Editing a minibinder against the transcriptional regulator MraZ

The starting design was a 92-residue minibinder that set its strands and its helix against MraZ, a transcriptional regulator from Candidatus Paceibacterota. All structures and binding outcomes here were computed, not measured.

Target sequence, possibly a single domain: MFIGKYYYTLESKGRVSLPKVFRTHQKNWVITRGLDGAIFLFPETIYQLEVEKLSQLSSHKRIVRDAVRLLSNDAVNLTPDKLGRISIPDYLIATAGLSKNLVIVGSLSKVEIWDRDKYHTYMETLVVAAETTVEQLPGQV

Starting design: DDEELDFVGFRSVGEIYVLTLRDDDGNTYVVFLEVVDYRDGKVKVDVVIAKFDPNAKKASKVTRFTITISVEDFQALIFLLWVLDAYVKESQ

In silico complex, binder last:
């Protein structure tokens, strides 16, 4: 289970440290495109398990099968180096719009990597949207 | 529920998730999910569902409740929604 926010910098050759608490007992990872501006980083065993669950659940539904295949094409296996750093593929740096400052966020079974400023802007946008919606009906809150 | 709901999109950051659905009448349902607690292999999820009539700027109905679900089942749901969102965006 991954929990917490950690602030790091993007180093040369697309390298960034993973928090030690996240990489303890986790050797092999899958990095892939996430939602919105995120990069998703899964333990390899968790990624394979989730893909298998979907394949069994929707073996006859072409849309789910095609979507799993599409996402798997963008996924890359990686292992942190001796210093605990991962190398983020250039295409993921570009799609996520990563700059110098990063935030690495635990999200239960996976880890997310974001550009720091985009993360905080997006988080605030979603929080404000949720609060605004709840306040639209008097007496709901 | 007699209404068929189409998947429109899915967004997330950290432990906040937003699912958007649409019914046959053009009403939009925005579902906010937030993980607010976890223990013993389960997560407590705060759920807010807002219904918007076609072209409305304000919700016509807001429902709020909490569910408790296994971490395994919740992660499977989130993984599926992520996969569906990627597929829909690639198909457009």
């Amino acid at each position: 289970m991954f929990i917490g926010k950690y602030y790091y910098t993007l180093e040369s050759k697309g390298r960034v440290s993973l928090p030690k608490v996240f990489r303890t007992h986790q050797k092999n990872w899958v990095i892939t495109r996430g939602l919105d501006g995120a990069i998703f980083l899964f333990p390899e065993t968790i990624y394979q398990l989730e893909v298998e669950k979907l394949s069994q659940l929707s073996s006859h539904k072409r849309i789910v099968r095609d979507a799993v295949r599409l996402l798997s094409n963008d996924a890359v296996n990686l292992t942190p180096d001796k210093l605990g750093r991962i190398s983020i593929p250039d295409y993921l740096i570009a799609t996520a719009g990563l700059s110098k400052n990063l935030v690495i966020v635990g999200s239960l079974s996976k880890v997310e990597i974001w550009d720091r400023d985009k993360y905080h802007t997006y988080m605030e946008t979603l929080v404000v949207a949720a609060e605004t919606t709840v306040e639209q009906l008097p007496g709901q809150v | 529920d007699d209404e068929e709901l189409d998947f429109v999109g899915f967004r997330s950051v950290g432990e906040i998730y937003v699912l958007t659905l649409r019914d046959d009448d053009g009403n939009t349902y925005v579902v906010f999910l937030e993980v607010v607690d976890y223990r013993d292999g389960k997560v407590k999820v705060d759920v807010v569902i807002a219904k918007f009539d076609p072209n409305a700027k304000k919700a016509s109905k807001v429902t709020r409740f909490t569910i408790t679900i296994s971490v395994e089942d919740f992660q499977a749901l989130i993984f599926l929604l992520w996969v569906l969102d990627a597929y829909v965006k690639e198909s457009q």

The binder's helix laid Phe79, Trp82 and Val83 on a largely hydrophobic surface that included target Phe40, Phe42, Leu54 and Leu71. Its first strand ran past target Leu35 and Asp36, and other strands met the target's helical stretch from Met123 to Leu137. Each mutant was made from, and compared with, the incumbent, the best design up to that point. Edited residues always belong to the binder.

1. Glutamine in place of Arg11, methionine in place of Phe79 and alanine in place of Asp85 were predicted to be damaging. Methionine lost the ring's contacts with target Tyr47 and Val51, and alanine scarcely reached target Leu35. Thinner packing may have outweighed the glutamine's new hydrogen bond to target Tyr122.

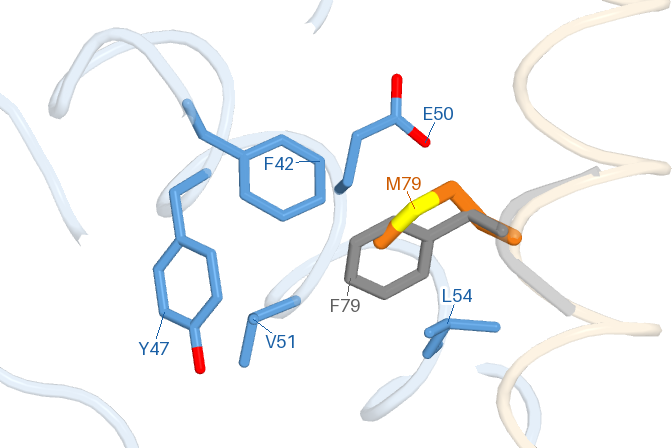
Methionine (orange) in place of Phe79 (gray), with target Phe42, Tyr47, Val51 and Leu54 (blue). Each close-up shows one of several predicted models, with close polar atoms joined by dashes; the text goes by what most predictions agree on, which may be fewer bonds.

2. With valine in place of Phe10, methionine in place of Ser12 and threonine in place of Ala59, the predicted effect was damaging. Methionine gained packing against target Leu35, Phe40, Glu112 and Trp114. However, binder Val13 left Trp114 and binder Gly14 lost its backbone hydrogen bond to target Ser107, suggesting that the strand had been displaced.

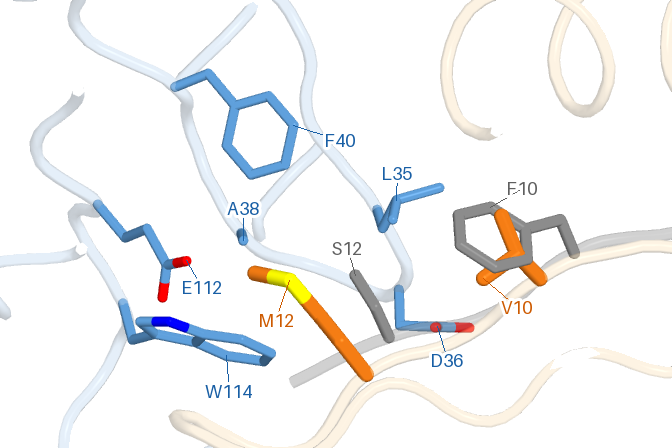
Methionine in place of Ser12 and valine in place of Phe10, near target Leu35, Phe40 and Trp114.

3. Alanine in place of Val13, serine in place of Ala76 and leucine in place of Ala86 were predicted to be advantageous, and this mutant became the incumbent. Serine hydrogen-bonded to target Glu50 and Lys53, charged residues that alanine had only grazed. Leucine lay against target Arg33 instead of Leu71, while the smaller Ala13 gave up target Tyr119 and Leu126. The new hydroxyl plausibly helped, but no edit was tested alone.

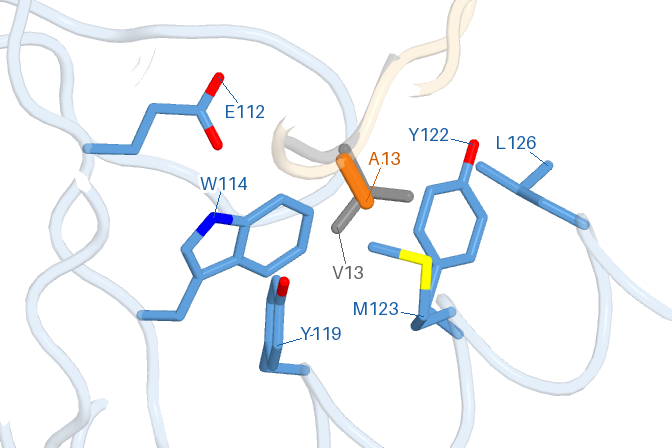
Alanine in place of Val13, among target Trp114, Tyr122 and Met123.

4. Combining threonine in place of Ile16, tryptophan in place of Phe32 and proline in place of Tyr87 was predicted to be damaging. Tryptophan kept the old partners, but threonine lost target Met123, and proline lost target Ile63, Asp66 and Ala67. Lacking a backbone amide hydrogen, proline may also have unsettled the helix.

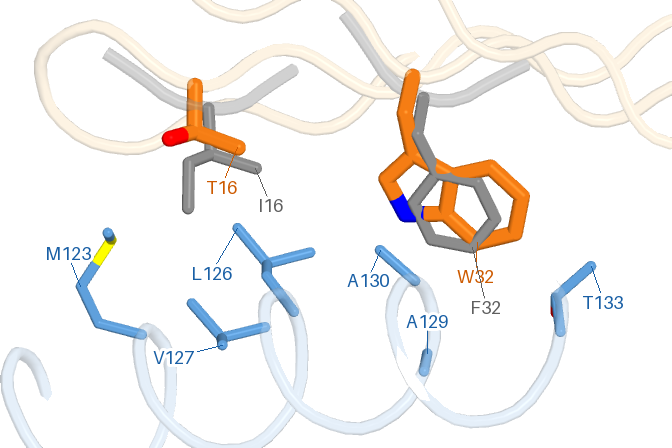
Tryptophan in place of Phe32 and threonine in place of Ile16, along target Met123, Leu126 and Ala130.

5. Leucine in place of Glu72, tyrosine in place of Trp82 and tyrosine in place of Val83 were together predicted to be damaging. Leu72 made no lasting contact, and Tyr82 retained the hydrogen bond to the backbone of target Arg33. Tyr83 reached target Tyr47 and Leu71 while binder Phe79 lost Leu71, possibly through crowding.

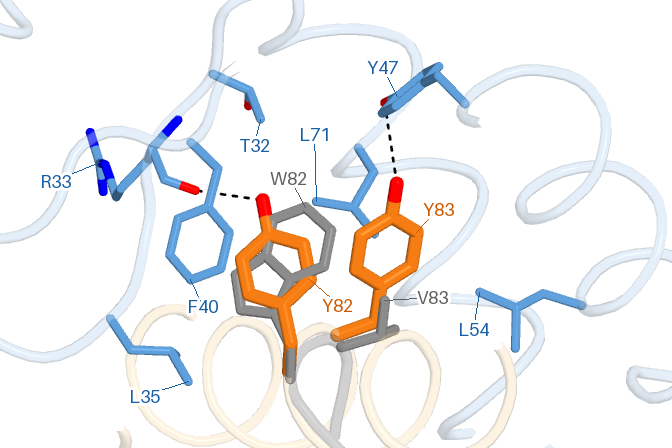
Tyrosines in place of Trp82 and Val83, with target Arg33, Phe40, Tyr47 and Leu71.

6. Methionine in place of Phe32, phenylalanine in place of Lys57 and lysine in place of Arg64 were predicted to be damaging. Methionine lost target Ala129, Lys64 only brushed target Val134, where arginine had packed, and Phe57 found no steady partner. This helical stretch of the target seemed less well covered.

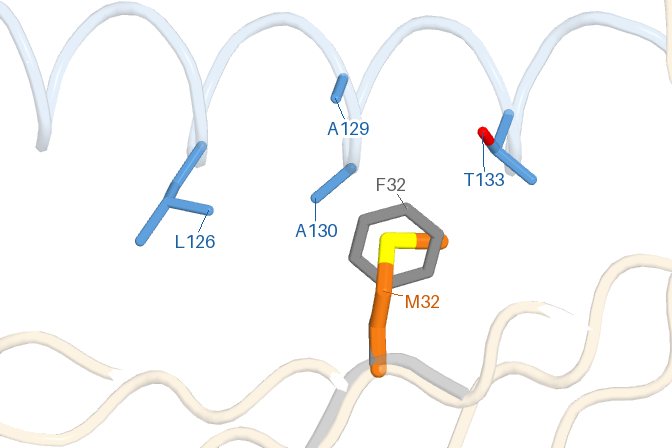
Methionine in place of Phe32, beside target Ala129, Ala130 and Thr133.

7. This mutant carried arginine in place of Ala13, alanine in place of Val62 and lysine in place of Glu72, a set predicted to be damaging. Arginine added hydrogen bonds to the backbone of target Lys118 and Tyr119, while binder Ala59 lost its backbone bond to target Gln136. These mixed changes did not clearly explain the result.

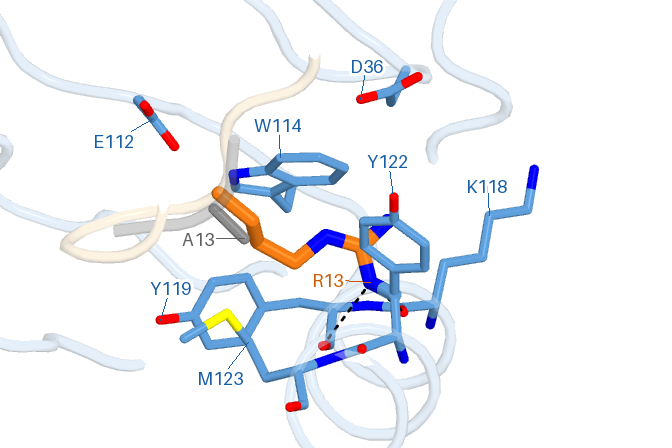
Arginine in place of Ala13, near target Trp114, Lys118 and Tyr119.

8. Tyrosine in place of Ala13, tryptophan in place of Phe32 and asparagine in place of Asp85 were predicted to be severely damaging. Both new rings touched target Leu126, but tryptophan lost target Ala129 and Thr133. Binder Ile16 and Val48 also parted from target Met123 and Val134, respectively, as though added bulk had levered the strands away.

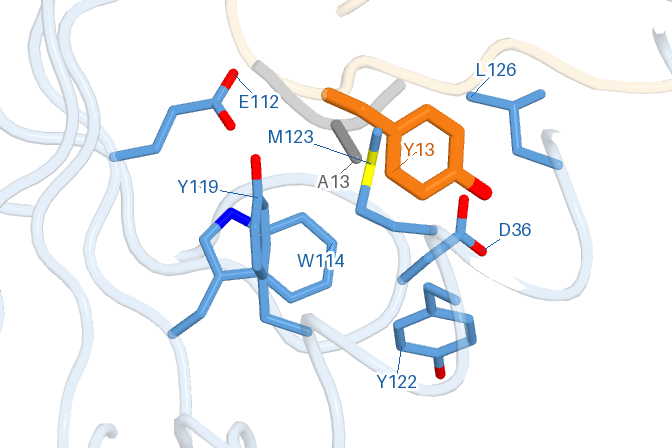
Tyrosine in place of Ala13, with target Trp114, Tyr122 and Leu126.

9. Proline in place of Ala59 was predicted to be tolerated, with essentially no change, and was not carried forward. Packing against target Gln136 replaced a backbone hydrogen bond to that residue, apparently an even trade for this loop.

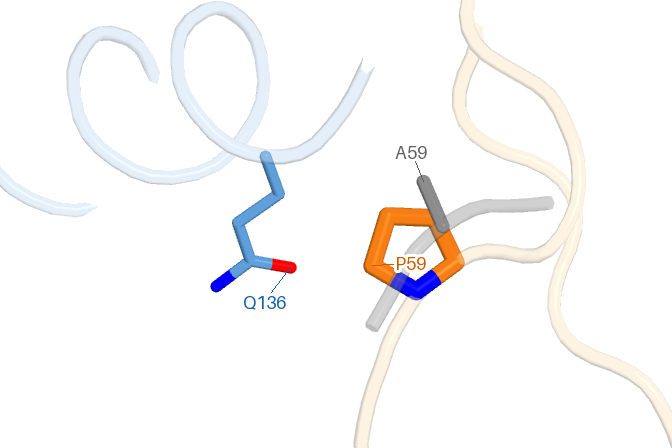
Proline in place of Ala59, beside target Gln136.

10. Glutamine in place of Phe10, tryptophan in place of Val62 and tryptophan in place of Phe79 were predicted to be highly damaging. The mutant could not be placed reliably, so its contacts were unknown. The original residues had met target Leu35, Leu137 and the surface around Phe42, respectively, where added polarity or bulk may have fitted poorly.

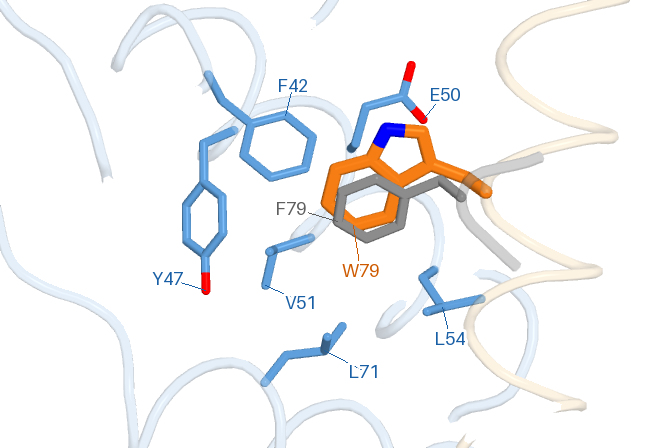
Tryptophan in place of Phe79, with target Phe42, Tyr47 and Leu54.

11. Phenylalanine in place of Tyr17, glutamate in place of Asp73 and tyrosine in place of Trp82 were predicted to be advantageous, and all entered the incumbent. Phe17 exchanged a hydrogen bond to target Ser107 for hydrophobic contact with target Leu108, and Glu73 had no steady partner. Tyr82 preserved most of tryptophan's contacts, while binder Ser12 gained hydrogen bonds to target Lys110 and Glu112. Tyr82 had also appeared in mutant 5, so its companions there were the likelier source of harm.

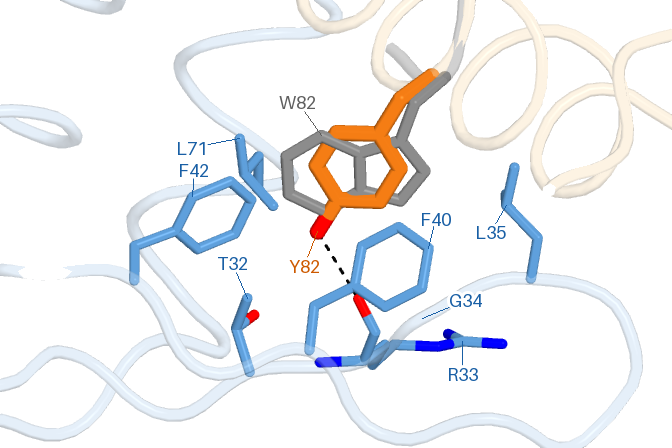
Tyrosine in place of Trp82, among target Arg33, Leu35, Phe40 and Phe42.

12. For leucine in place of Phe17, lysine in place of Phe79 and lysine in place of Asp85, the predicted effect was severely damaging. No dependable arrangement of the complex emerged. Phe79 had lain among target Phe42, Val51, Leu54 and Leu71, where burying a charge would probably be costly.

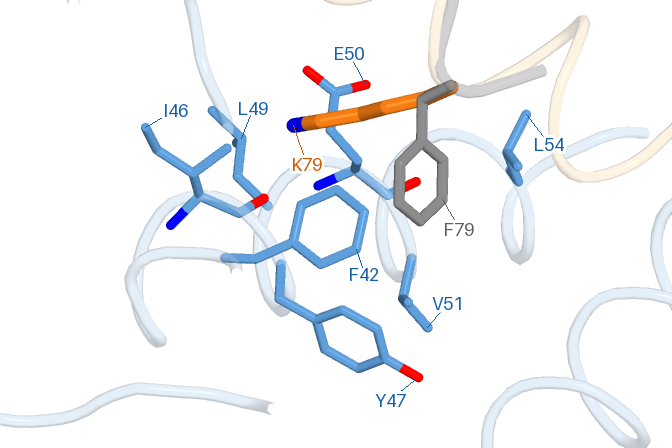
Lysine in place of Phe79, laid onto the earlier design's pose, with target Phe42, Val51 and Leu54.

13. Leucine in place of Phe17, alanine in place of Tyr82 and glutamine in place of Leu86 were predicted to be highly damaging. The binder's position was again uncertain. Tyr82 and Leu86 had both covered target Leu35 and Leu71, and a methyl group and a polar amide were probably poor substitutes.

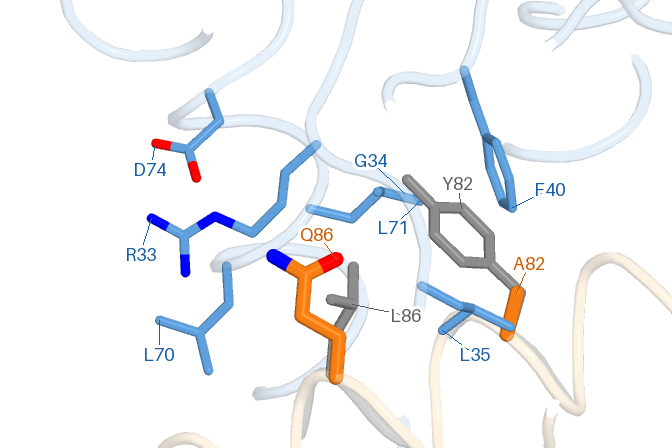
Alanine in place of Tyr82 and glutamine in place of Leu86, with target Leu35, Phe40 and Leu71.

14. Phenylalanine in place of Tyr38, tryptophan in place of Glu72 and phenylalanine in place of Tyr87 made a combination predicted to be severely damaging. Phe38 stayed on target Met1 and Ile3, and tryptophan gained target Ile46 and Leu49. Phe87 lost target Asp66, and binder Ser12 lost its bond to target Lys110. Such modest changes left the size of the drop unexplained.

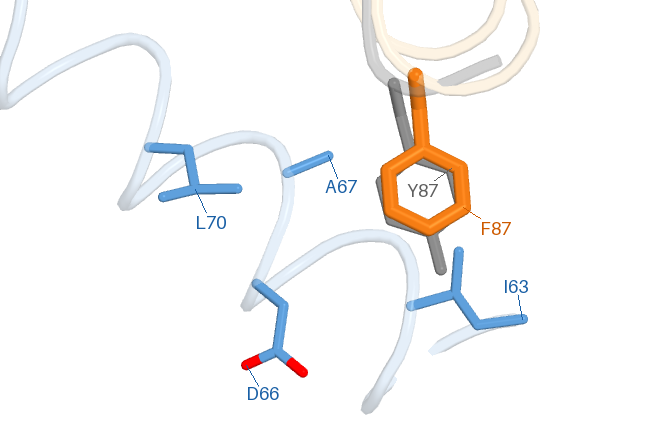
Phenylalanine in place of Tyr87, near target Ile63, Asp66 and Ala67.

15. Alanine in place of Ser76, tryptophan in place of Tyr82 and alanine in place of Val83 were predicted to be highly damaging. Without the hydroxyl, position 76 lost its hydrogen bonds to target Glu50 and Lys53. Ala83 touched target Leu71 instead of Leu54, Ala67 and Val68, and binder Ser12 lost its bonds to target Lys110 and Glu112. Both polar and hydrophobic losses probably contributed.

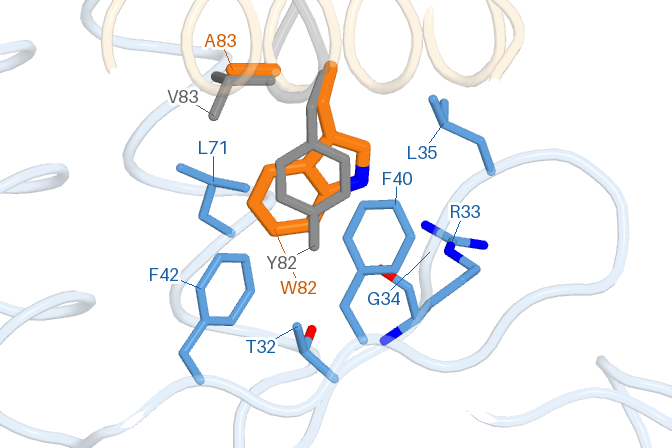
Tryptophan in place of Tyr82 and alanine in place of Val83, with target Leu35, Phe42 and Leu71.

16. On its own, lysine in place of Arg11 was predicted to be advantageous, and it joined the incumbent. Lysine kept the positive charge and the contact with target Tyr122 but left target Asp36. Binder Gln75 gained target Ile46, while binder Leu80 lost target Leu54. The benefit belonged to this edit, though the contacts offered no clear reason.

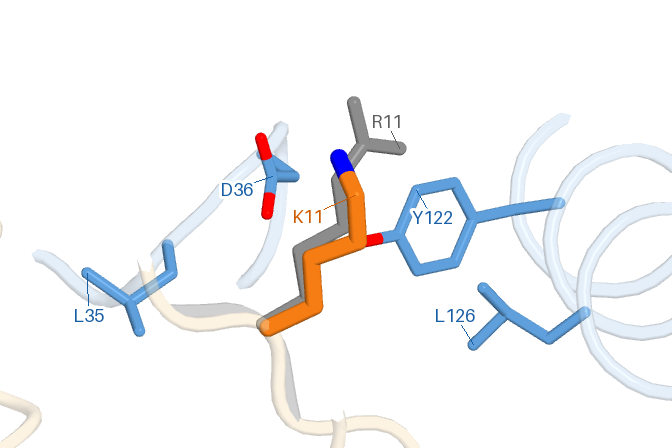
Lysine in place of Arg11, near target Asp36 and Tyr122.

17. Aspartate in place of Gly14, leucine in place of Phe32 and methionine in place of Phe74 were predicted to be damaging. Aspartate hydrogen-bonded to target Tyr119 but brought a charge against target Val105 and Met123, and binder Ser12 lost its hydrogen bonds. Leucine lost target Ala129 and Thr133, while methionine stayed on target Leu108. Charge burial or reduced packing could have been responsible.

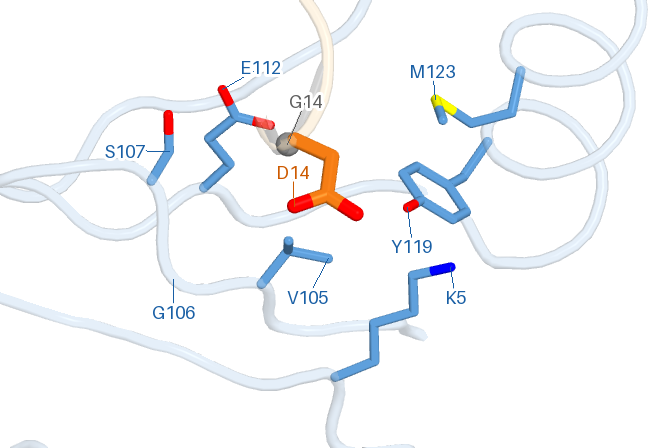
Aspartate in place of Gly14, among target Val105, Glu112, Tyr119 and Met123.

18. Leucine in place of Gln75, the only edit, was predicted to be severely damaging. Glutamine had touched target Ile46, Glu50 and Ser109, hydrogen-bonding to Glu50, whereas leucine rested on target Leu108 and Ser109. New salt bridges from binder Lys11 and Glu72 to target Asp36 and Lys53, respectively, did not compensate, suggesting that this site needed the polar amide.

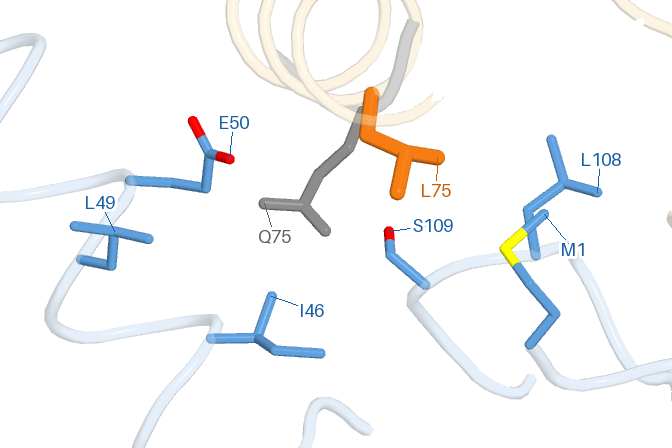
Leucine in place of Gln75, with target Ile46, Glu50, Leu108 and Ser109.

Mutant 16 was the best design overall, predicted to be far better than the start, with a confidently modelled interface. It carried forward Lys11, Ala13, Phe17, Glu73, Ser76, Tyr82 and Leu86.

Final design: DDEELDFVGFKSAGEIFVLTLRDDDGNTYVVFLEVVDYRDGKVKVDVVIAKFDPNAKKASKVTRFTITISVEEFQSLIFLLYVLDLYVKESQ

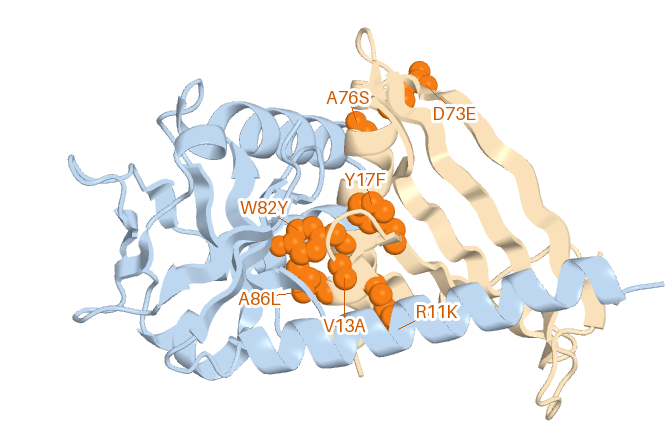
The final complex, with the target pale blue, the binder pale orange and side chains that differ from the start as orange spheres.

Against MraZ, the predictions favored a binder helix with aromatic Phe79 and Tyr82 and aliphatic Val83 and Leu86 covering target Leu35, Phe40, Phe42, Leu54 and Leu71. Alongside, they favored polar Gln75 and Ser76 facing target Glu50 and Lys53, and Tyr87 against target Ile63 and Asp66. Elsewhere on the binder they preferred Lys11, small residues at positions 12 to 14, and Phe32 against target Ala129, Ala130 and Thr133.

The predictions disfavored leucine at binder position 75, bulk at 12 to 14, replacement of Phe32 or Phe79, loss of the ring at 82, and either tyrosine or alanine at 83. Of these preferences, only those at 11 and 75 rested on single edits, and the rest were inferred from combinations.